# Covering a RelE/StbE toxin with a minibinder

The surface this binder covers runs across a largely hydrophobic stretch of beta sheet, over a neighbouring loop and out to the C-terminal tail. It belongs to a bacterial mRNA interferase of the RelE/StbE family, the toxin of a type II toxin-antitoxin system. The structures and binding effects here, however plausible, are computed predictions and not measurements.

Target: MKLKINPQVYDDLVDIKASIAEDSPEQAVKVVAKILSDMERLVDFPESGNKLSNKIRFEVKYRYIITYSYASVYYVEDDSVIVTTVLHLARDFSAIKFED

Starting binder, 69 residues: QPSEPTLEDAVRLYREYRRLPRARARRAVVSPDGVIATPLPDGVFMLIDRDTGDAVAYPVEVVERALAQ

Predicted starting complex, target first:
């Protein structure tokens, strides 16, 4: 089983690291390292992540794991775990607002 | 049956996602009540409630069709 990380994920991790580093550069490194370590464990336990629910009839291949306040989204294809996205669940989106 | 995001949530968040400037159309948008939405590859739109961690997926095609109504 191989781990494949889409290039977009590295951009996600750069953004996460920069956000945390405003308060603590040391914590930024530790959080990113833990996110990557949790992704690596998926090689041994590819079905350990939660399946996405679906409300309509279609095949949902994605799963996700939570590391601190981050969700790593992945799927299994052939002999690979493919990580596609890392979401920041507690990110401040105050620069982009829908309404008050 | 609480907090799982709905298709109505998906339509609202997808509308806002599409309105973002290209430089800001990163990975996600968030509703005032803490539902985060992002597109995934292969035409899937994911929603996750950041408080519960409950997540759902909708085909982008379904969300787009619903938005047009």
């Amino acid at each position: 089983m191989k781990l494949k990380i889409n290039p977009q994920v590295y951009d996600d991790l750069v953004d996460i690291k920069a956000s945390i580093a405003e308060d603590s550069p040391e914590q930024a490194v530790k959080v990113v390292a833990k996110i990557l370590s949790d992704m690596e464990r998926l090689v041994d336990f590819p079905e350990s992540g939660n399946k996405l629910s679906n409300k309509i009839r279609f095949e949902v291949k994605y799963r996700y794991i939570i590391t601190y306040s981050y969700a790593s989204v992945y799927y299994v294809e052939d002999d690979s775990v493919i990580v596609t996205t890392v979401l920041h669940l507690a990110r401040d989106f105050s620069a982009i607002k829908f309404e008050d | 049956q609480p907090s799982e995001p709905t298709l109505e949530d998906a339509v609202r968040l997808y509308r806002e996602y599409r309105r973002l400037p290209r430089a800001r159309a990163r990975r996600a948008v968030v509703s005032p009540d803490g539902v985060i939405a992002t597109p995934l590859p292969d035409g899937v739109f994911m929603l996750i409630d950041r408080d519960t961690g409950d997540a759902v997926a909708y085909p982008v095609e379904v969300v787009e069709r619903a938005l047009a109504q």

Each variant mutates the working design, meaning the best binder so far, and is compared with it. Mutations always refer to the binder.

## 1. L13M/R27T/L40M/V56Q

The predicted consequence of L13M/R27T/L40M/V56Q is greatly weakened binding. In the starting binder, Leu13 rests on the target's Phe98, Leu40 on its Tyr62 and Val73, and Val56 on its Ser53, while Arg27 has no regular partner. The variant cannot be placed reliably on the target, so the cause stays unclear.

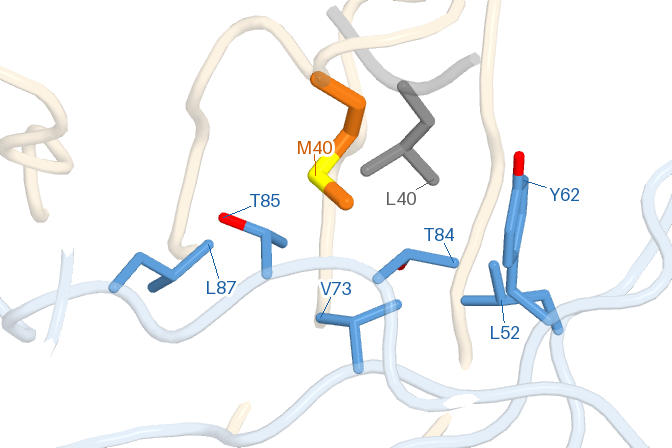
L40M near target Tyr62 and Val73, with the old side chain gray, the new one orange and target residues blue. Throughout, dashed lines are the polar contacts of just the one model drawn; the discussion ignores those that don't recur across predictions.

## 2. R27F/A55G/Y58R

R27F/A55G/Y58R is worth a look because it severely impairs predicted binding. Binder Ala55, in the fourth strand, pairs its backbone with target Ser53 and touches target Tyr64, while binder Tyr58 lies against target Lys55. Glycine may loosen the strand and arginine may repel the lysine, but the modelled complex is too uncertain to tell.

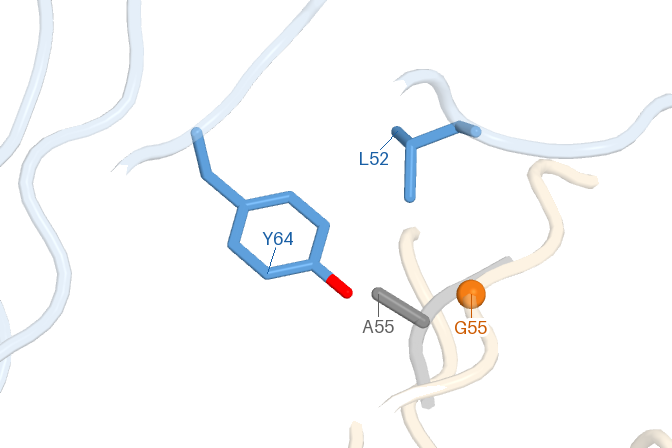
A55G beside target Leu52 and Tyr64.

## 3. E4A/D9E/P32R/I48L

Swapping in E4A/D9E/P32R/I48L is expected to leave an equally good binder. Ala4 gives up a salt bridge to target Lys55, Arg32 trades target Phe98 for Glu99, and Leu48 keeps target Tyr64 but loses Leu89. Glu9 stays off the interface. The lost contacts seem dispensable or compensated, and the starting design stays.

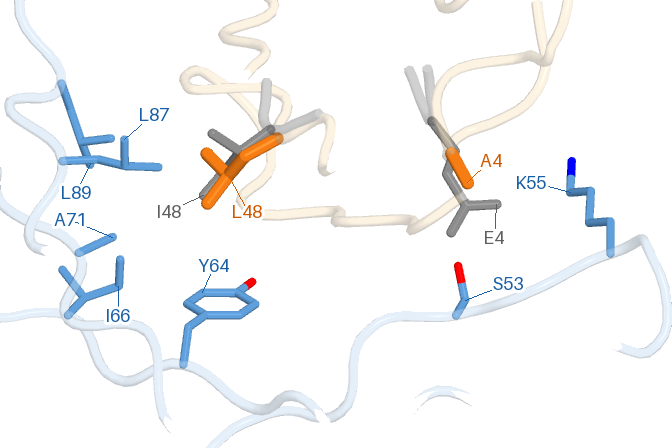
I48L and E4A with target Lys55, Tyr64 and Leu89.

## 4. V30A/I36V/G53H

The V30A/I36V/G53H variant gains predicted affinity and becomes the working design. On the binder's fourth strand, His53 keeps glycine's backbone hydrogen bond to target Tyr64 and adds a ring against target Ile66. On the second strand, the smaller Val36 touches target Leu87 as well as Leu89. Ala30 lets go of target Phe93, which binder Arg50 picks up. Wider hydrophobic coverage may explain the gain.

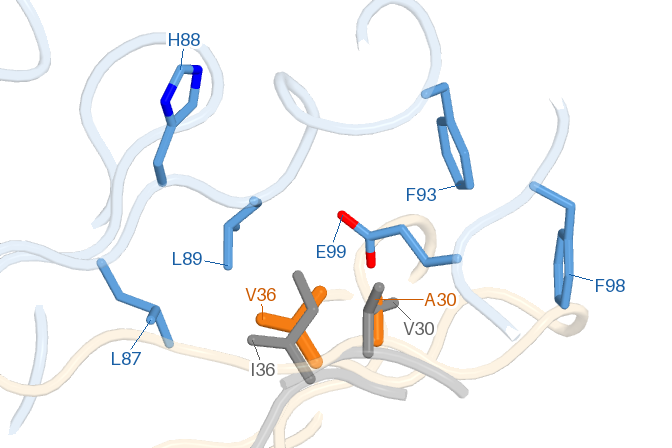
I36V and V30A near target Leu87, Leu89 and Phe93.

## 5. E4L/A25P/D33S/V35I

The computed consequence of E4L/A25P/D33S/V35I is strengthened binding, and all four mutations carry forward. Leu4 still lies against target Lys55, with a backbone hydrogen bond in place of the salt bridge. Pro25 meets target Asp15, and in the same binder loop Arg26 pairs with target Asp12 and Ala28 touches target Phe93. Proline may steady this loop. Ser33 and Ile35 make no lasting contact.

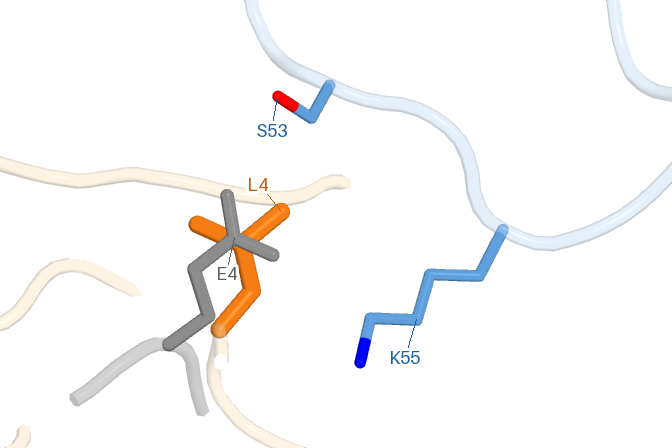
E4L beside target Ser53 and Lys55.

## 6. T38V/A55V/V56I

T38V/A55V/V56I deserves a look because it sharply reduces modelled binding. Val38 still touches target Leu87, and Ile56 adds target Asn54. Val55, however, loses alanine's backbone hydrogen bonds to target Ser53 and Tyr64, while binder residues 36 and 48 shed hydrophobic contacts. A branched side chain at 55 may wedge the two proteins apart.

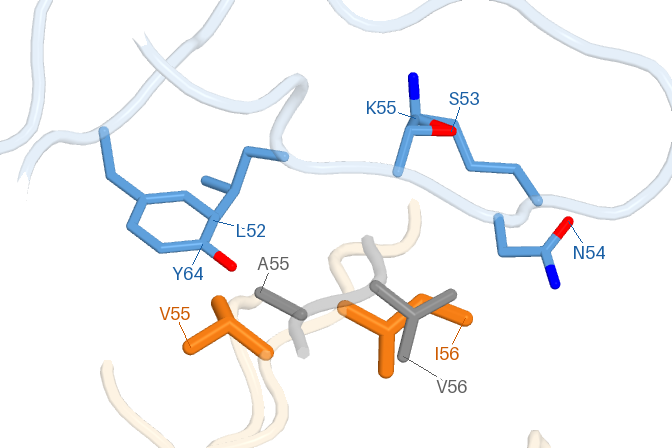
A55V and V56I near target Ser53, Asn54 and Tyr64.

## 7. L4Y/A30V/V56N

With L4Y/A30V/V56N swapped in, the binder is predicted to hold about as well. Tyr4 leaves target Lys55, and Val30 only grazes target Phe93, which Ala30 touches in the working design. Asn56 trades target Ser53 for a hydrogen bond to the Asn54 backbone. These small exchanges may cancel, and none is kept.

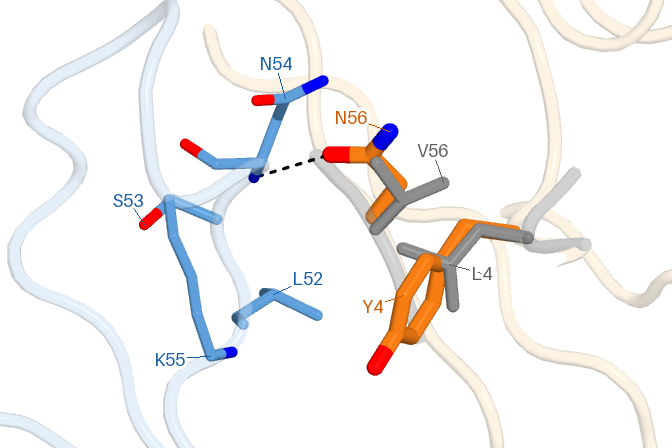
V56N and L4Y along target residues Leu52 to Lys55.

## 8. L20R/R26T/S31V/P59I

The L20R/R26T/S31V/P59I variant suffers a large loss of predicted affinity. Thr26 cannot reproduce arginine's salt bridge to target Asp12, and Ile59 keeps target Phe58 but loses Ile56. Arg20 and Val31 drop faint contacts with the target's tail. The whole binder shifts, perhaps because it loosens in several places at once.

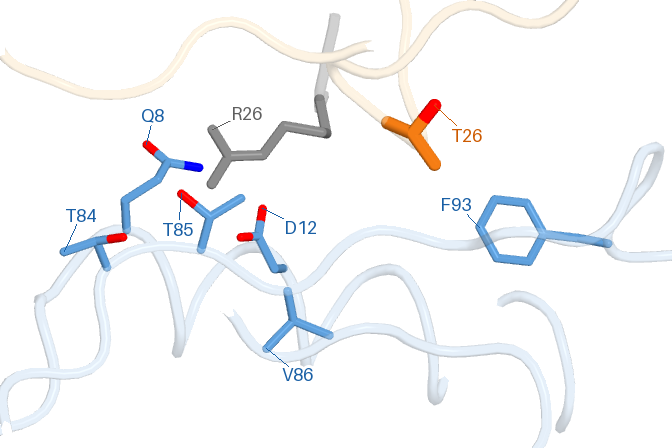
R26T near target Asp12 and Thr85.

## 9. E16R/A30V/H53N

The modelled consequence of E16R/A30V/H53N is preserved binding, so the working design stands. Asn53 matches histidine's contacts with target Tyr64 and Ile66, suggesting that the ring is not essential. Val30 stays on target Phe93, and Arg16 gives up glutamate's contact with target Phe98.

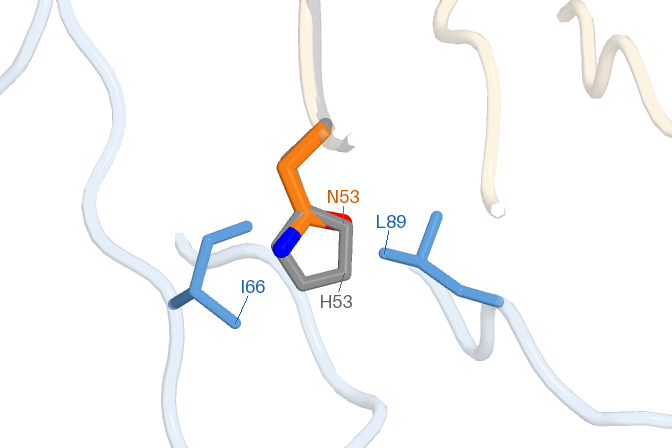
H53N beside target Ile66 and Leu89.

## 10. P25K/D42I/Y58F

P25K/D42I/Y58F merits a look because it impairs predicted binding. Lys25 loses proline's contact with target Asp15, and neighbouring Arg26 loses its salt bridge to target Asp12, consistent with proline positioning the loop. Ile42 exchanges a salt bridge to target Lys61 for contact with target Tyr75. Phe58, like the tyrosine, only brushes the target.

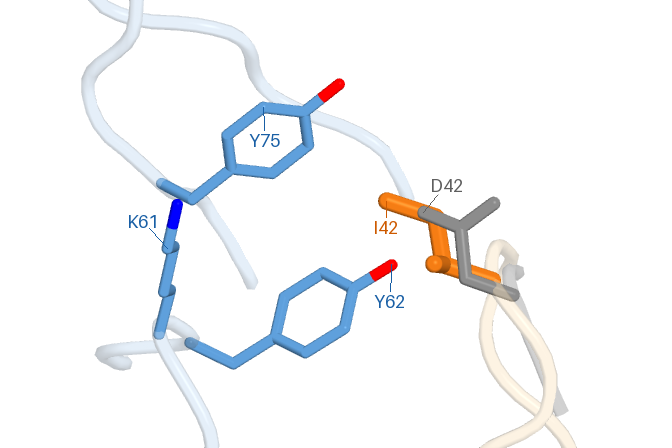
D42I with target Lys61, Tyr62 and Tyr75.

## 11. A28I/P32L/H53M/A57Y

Swapping in A28I/P32L/H53M/A57Y is expected to leave a far weaker binder. Ala57 normally nestles against target Leu52 and Val60 while its backbone pairs with target Ser53, so tyrosine may be too large. The other mutations alter contacts with target Phe93, Phe98 and Ile66. No dependable arrangement emerges, leaving crowding a guess.

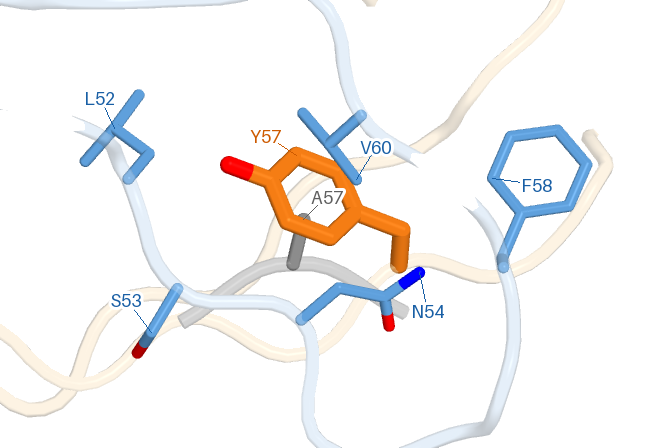
A57Y among target Leu52, Ser53, Phe58 and Val60.

## 12. L4I/A28K/A57P

The L4I/A28K/A57P variant loses predicted affinity. Pro57 keeps alanine's hydrophobic neighbours, but proline has no amide hydrogen and the pairing with target Ser53 disappears. Ile4 loses the backbone bond to target Lys55. Lys28 leaves target Phe93 for Asp12, binder Arg26 loses that aspartate, and the binder shifts. The new contacts apparently fail to compensate.

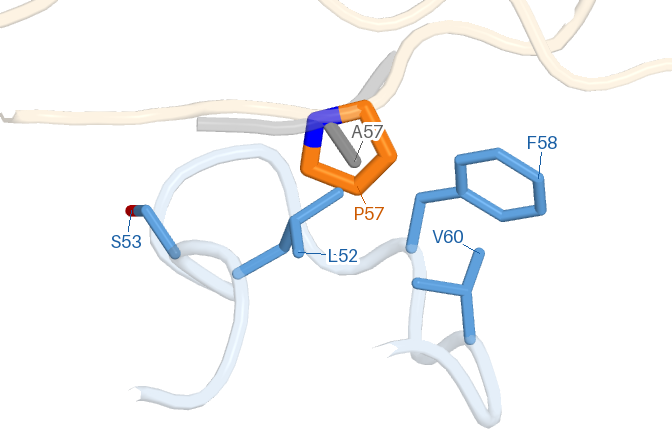
A57P with target Leu52, Ser53, Phe58 and Val60.

## 13. R24V/A30I/A55S

The predicted consequence of R24V/A30I/A55S is weakened binding. Val24 loses only a glancing contact with target Ile96, and Ile30 remains on target Phe93. Ser55 still hydrogen-bonds to target Ser53 and Tyr64, but no longer backbone to backbone with Ser53. That altered geometry may matter, though the contacts offer no clear explanation.

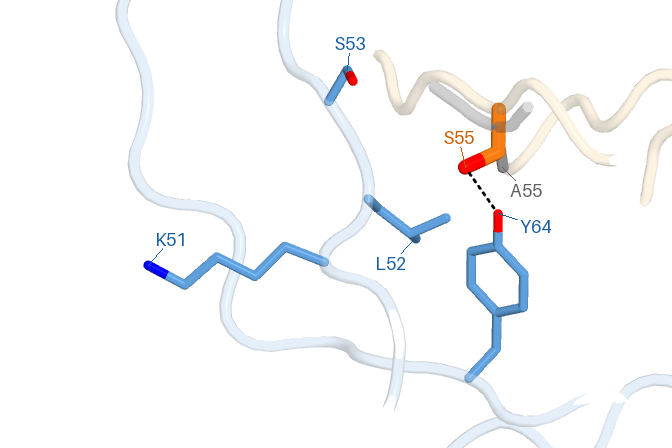
A55S near target Ser53 and Tyr64.

## 14. I48M/R50E/A55G

I48M/R50E/A55G is worth a look because it lowers computed affinity. Met48 additionally reaches target Ala71, but Glu50 loses arginine's hydrogen bond to the target Leu89 backbone. Gly55 keeps its backbone bonds yet has no methyl group to set against target Tyr64. Binder Ala28 and Val36 also leave target Phe93, so several small losses may add up.

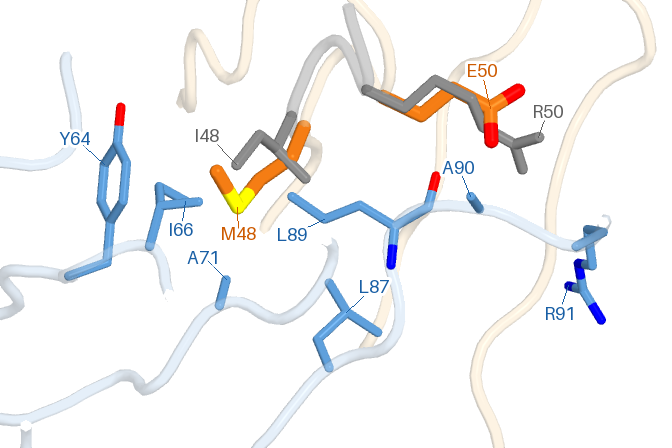
I48M and R50E near target Tyr64, Ala71 and Leu89.

## 15. A30I/D42V/I48F

Swapping in A30I/D42V/I48F gives a much weaker binder in the prediction. Ile30 stays on target Phe93, and Val42 drops the salt bridge to target Lys61. Phe48 spreads onto target Ile66, Ala71 and Leu87, but binder Val36 loses target Leu89 and binder Ala55 loses its bond to target Tyr64. The ring may prop the interface open.

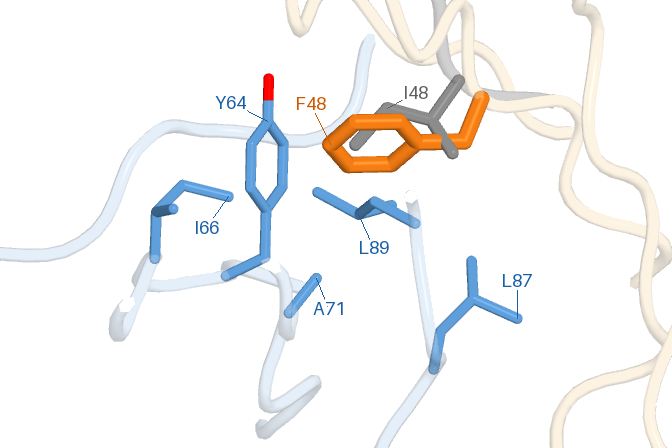
I48F among target Tyr64, Ile66, Ala71, Leu87 and Leu89.

## 16. E16A/P39V/V62A

The E16A/P39V/V62A variant gains modelled affinity and becomes the working design. Ala16, in the binder's first helix, touches target Ile96 where glutamate touched Phe98, and binder Arg24 now engages target Asp11 and Asp15. Removing a charge beside the hydrophobic tail may help this region settle. Val39 makes no lasting contact, and Ala62 eases off target Ile56.

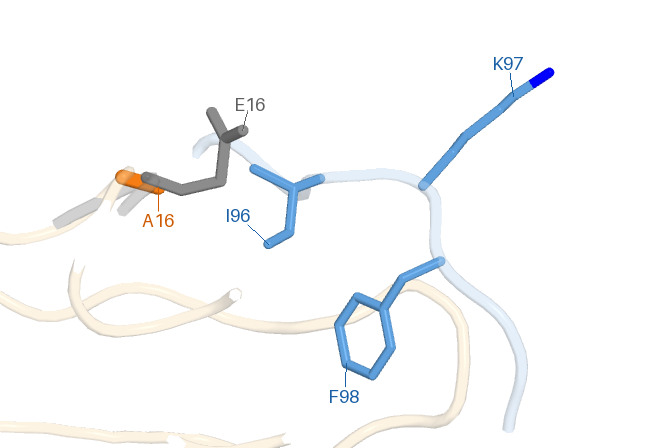
E16A beside target Ile96, Lys97 and Phe98.

## 17. L4V/R24V/V36F

The expected consequence of L4V/R24V/V36F is weaker binding. Val24 forfeits the salt bridges to target Asp11 and Asp15, and Val4 loses the backbone bond to target Lys55. Phe36 trades target Leu87 for Ala90, while binder Arg26 and Arg50 lose hydrogen bonds to the nearby target loop. Lost charge pairing and extra bulk could both contribute.

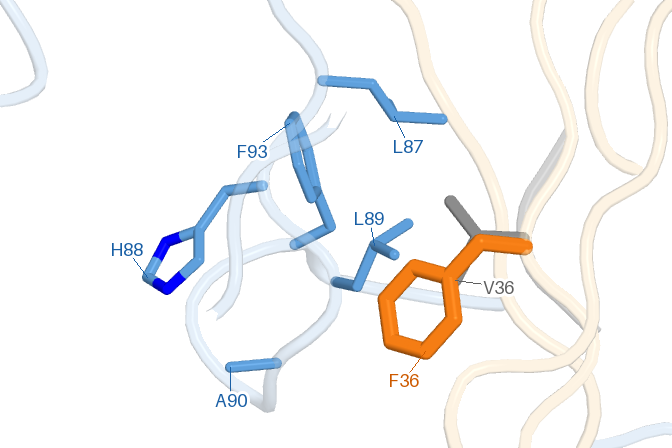
V36F near target Leu87, Leu89, Ala90 and Phe93.

## 18. V36R/P41D/D42P/V56A

V36R/P41D/D42P/V56A deserves a look because it hardly moves predicted binding. Arg36 gives up target Leu87 and Phe93 but hydrogen-bonds to the Leu89 backbone. Asp41 maintains a hydrogen bond to target Tyr62, and Pro42 drops the salt bridge to target Lys61. Ala56 withdraws from target Ser53 and Asn54, which binder Leu4 takes over. Gains and losses seem to balance, and the working design stays.

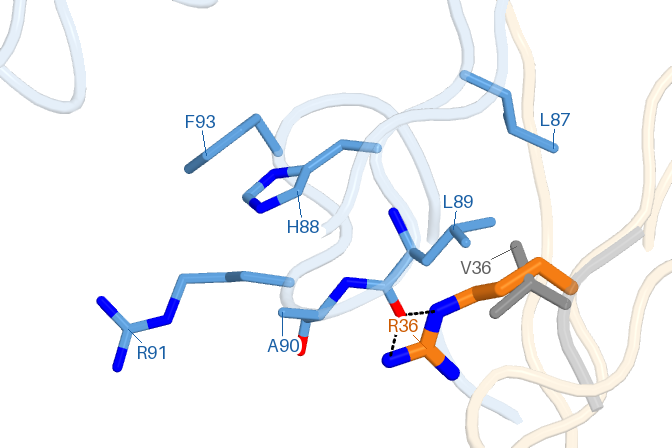
V36R near target Leu87, Leu89 and Phe93.

## 19. D9H/R26E/A30Q/M46F

Swapping in D9H/R26E/A30Q/M46F is predicted to leave a weaker binder. Glu26 pairs with target Arg91 but puts a negative charge beside target Asp12, and binder Arg24 loses target Asp11. Gln30 loses alanine's backbone pairing with target Ile96. Phe46 adds target Leu87, and His9 drops a faint contact with target Phe98. Repulsion and a looser tail are plausible causes.

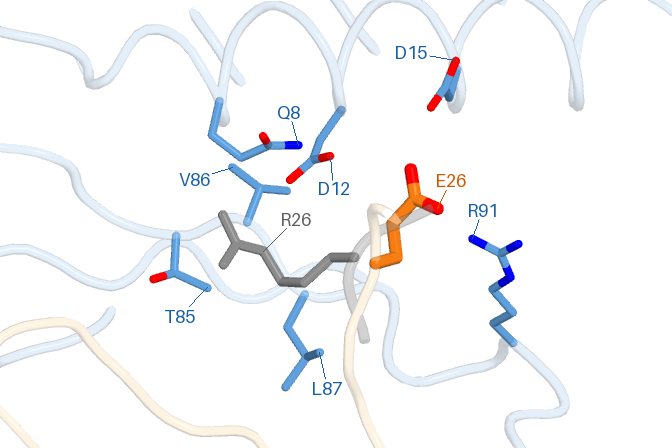
R26E near target Asp12, Thr85 and Arg91.

## What this target wants

The best design is variant 16, which includes the mutations of variants 4 and 5. Its predicted binding is far better than the starting binder's, with a confidently modelled interface.

Final binder: QPSLPTLEDAVRLYRAYRRLPRARPRRAVASPSGIVATVLPDGVFMLIDRDTHDAVAYPVEAVERALAQ

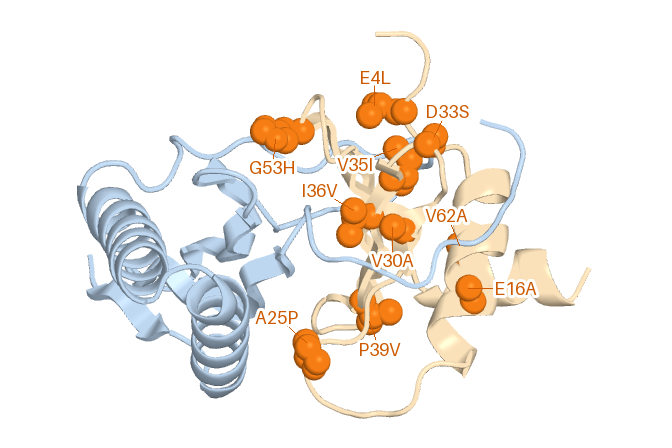
The final complex, with the target pale blue, the binder pale orange and side chains that differ from the start as orange spheres.

Mutations always came in groups, so individual preferences are inferences. The predictions favor alanine at binder positions 55 and 57, where the backbone pairs with target Ser53. Every variant replacing either fared worse. Nearby, histidine or asparagine at 53 covers target Ile66.

Across the target's sheet, they favor moderately sized side chains. Binder Val36, Thr38, Leu40, Met46 and Ile48 together cover target Tyr62, Tyr64, Val73, Leu87 and Leu89. Leucine at 48 and arginine at 36 appear tolerated, while phenylalanine at 36, 46 or 48 appears only in poorer variants.

Facing target Asp11, Asp12 and Asp15, the predictions favor arginines at 24 and 26 with proline between them. Against the tail's Phe93, Ile96 and Phe98, they favor compact nonpolar residues, as in binder Leu13, Ala16, Ala28 and Ala30. Positions 4, 42 and 56 seem more forgiving.

The main things to avoid are disturbing the fourth strand's backbone pairing, placing an acid by the target's aspartates, and adding bulk that gains contacts at its neighbours' expense.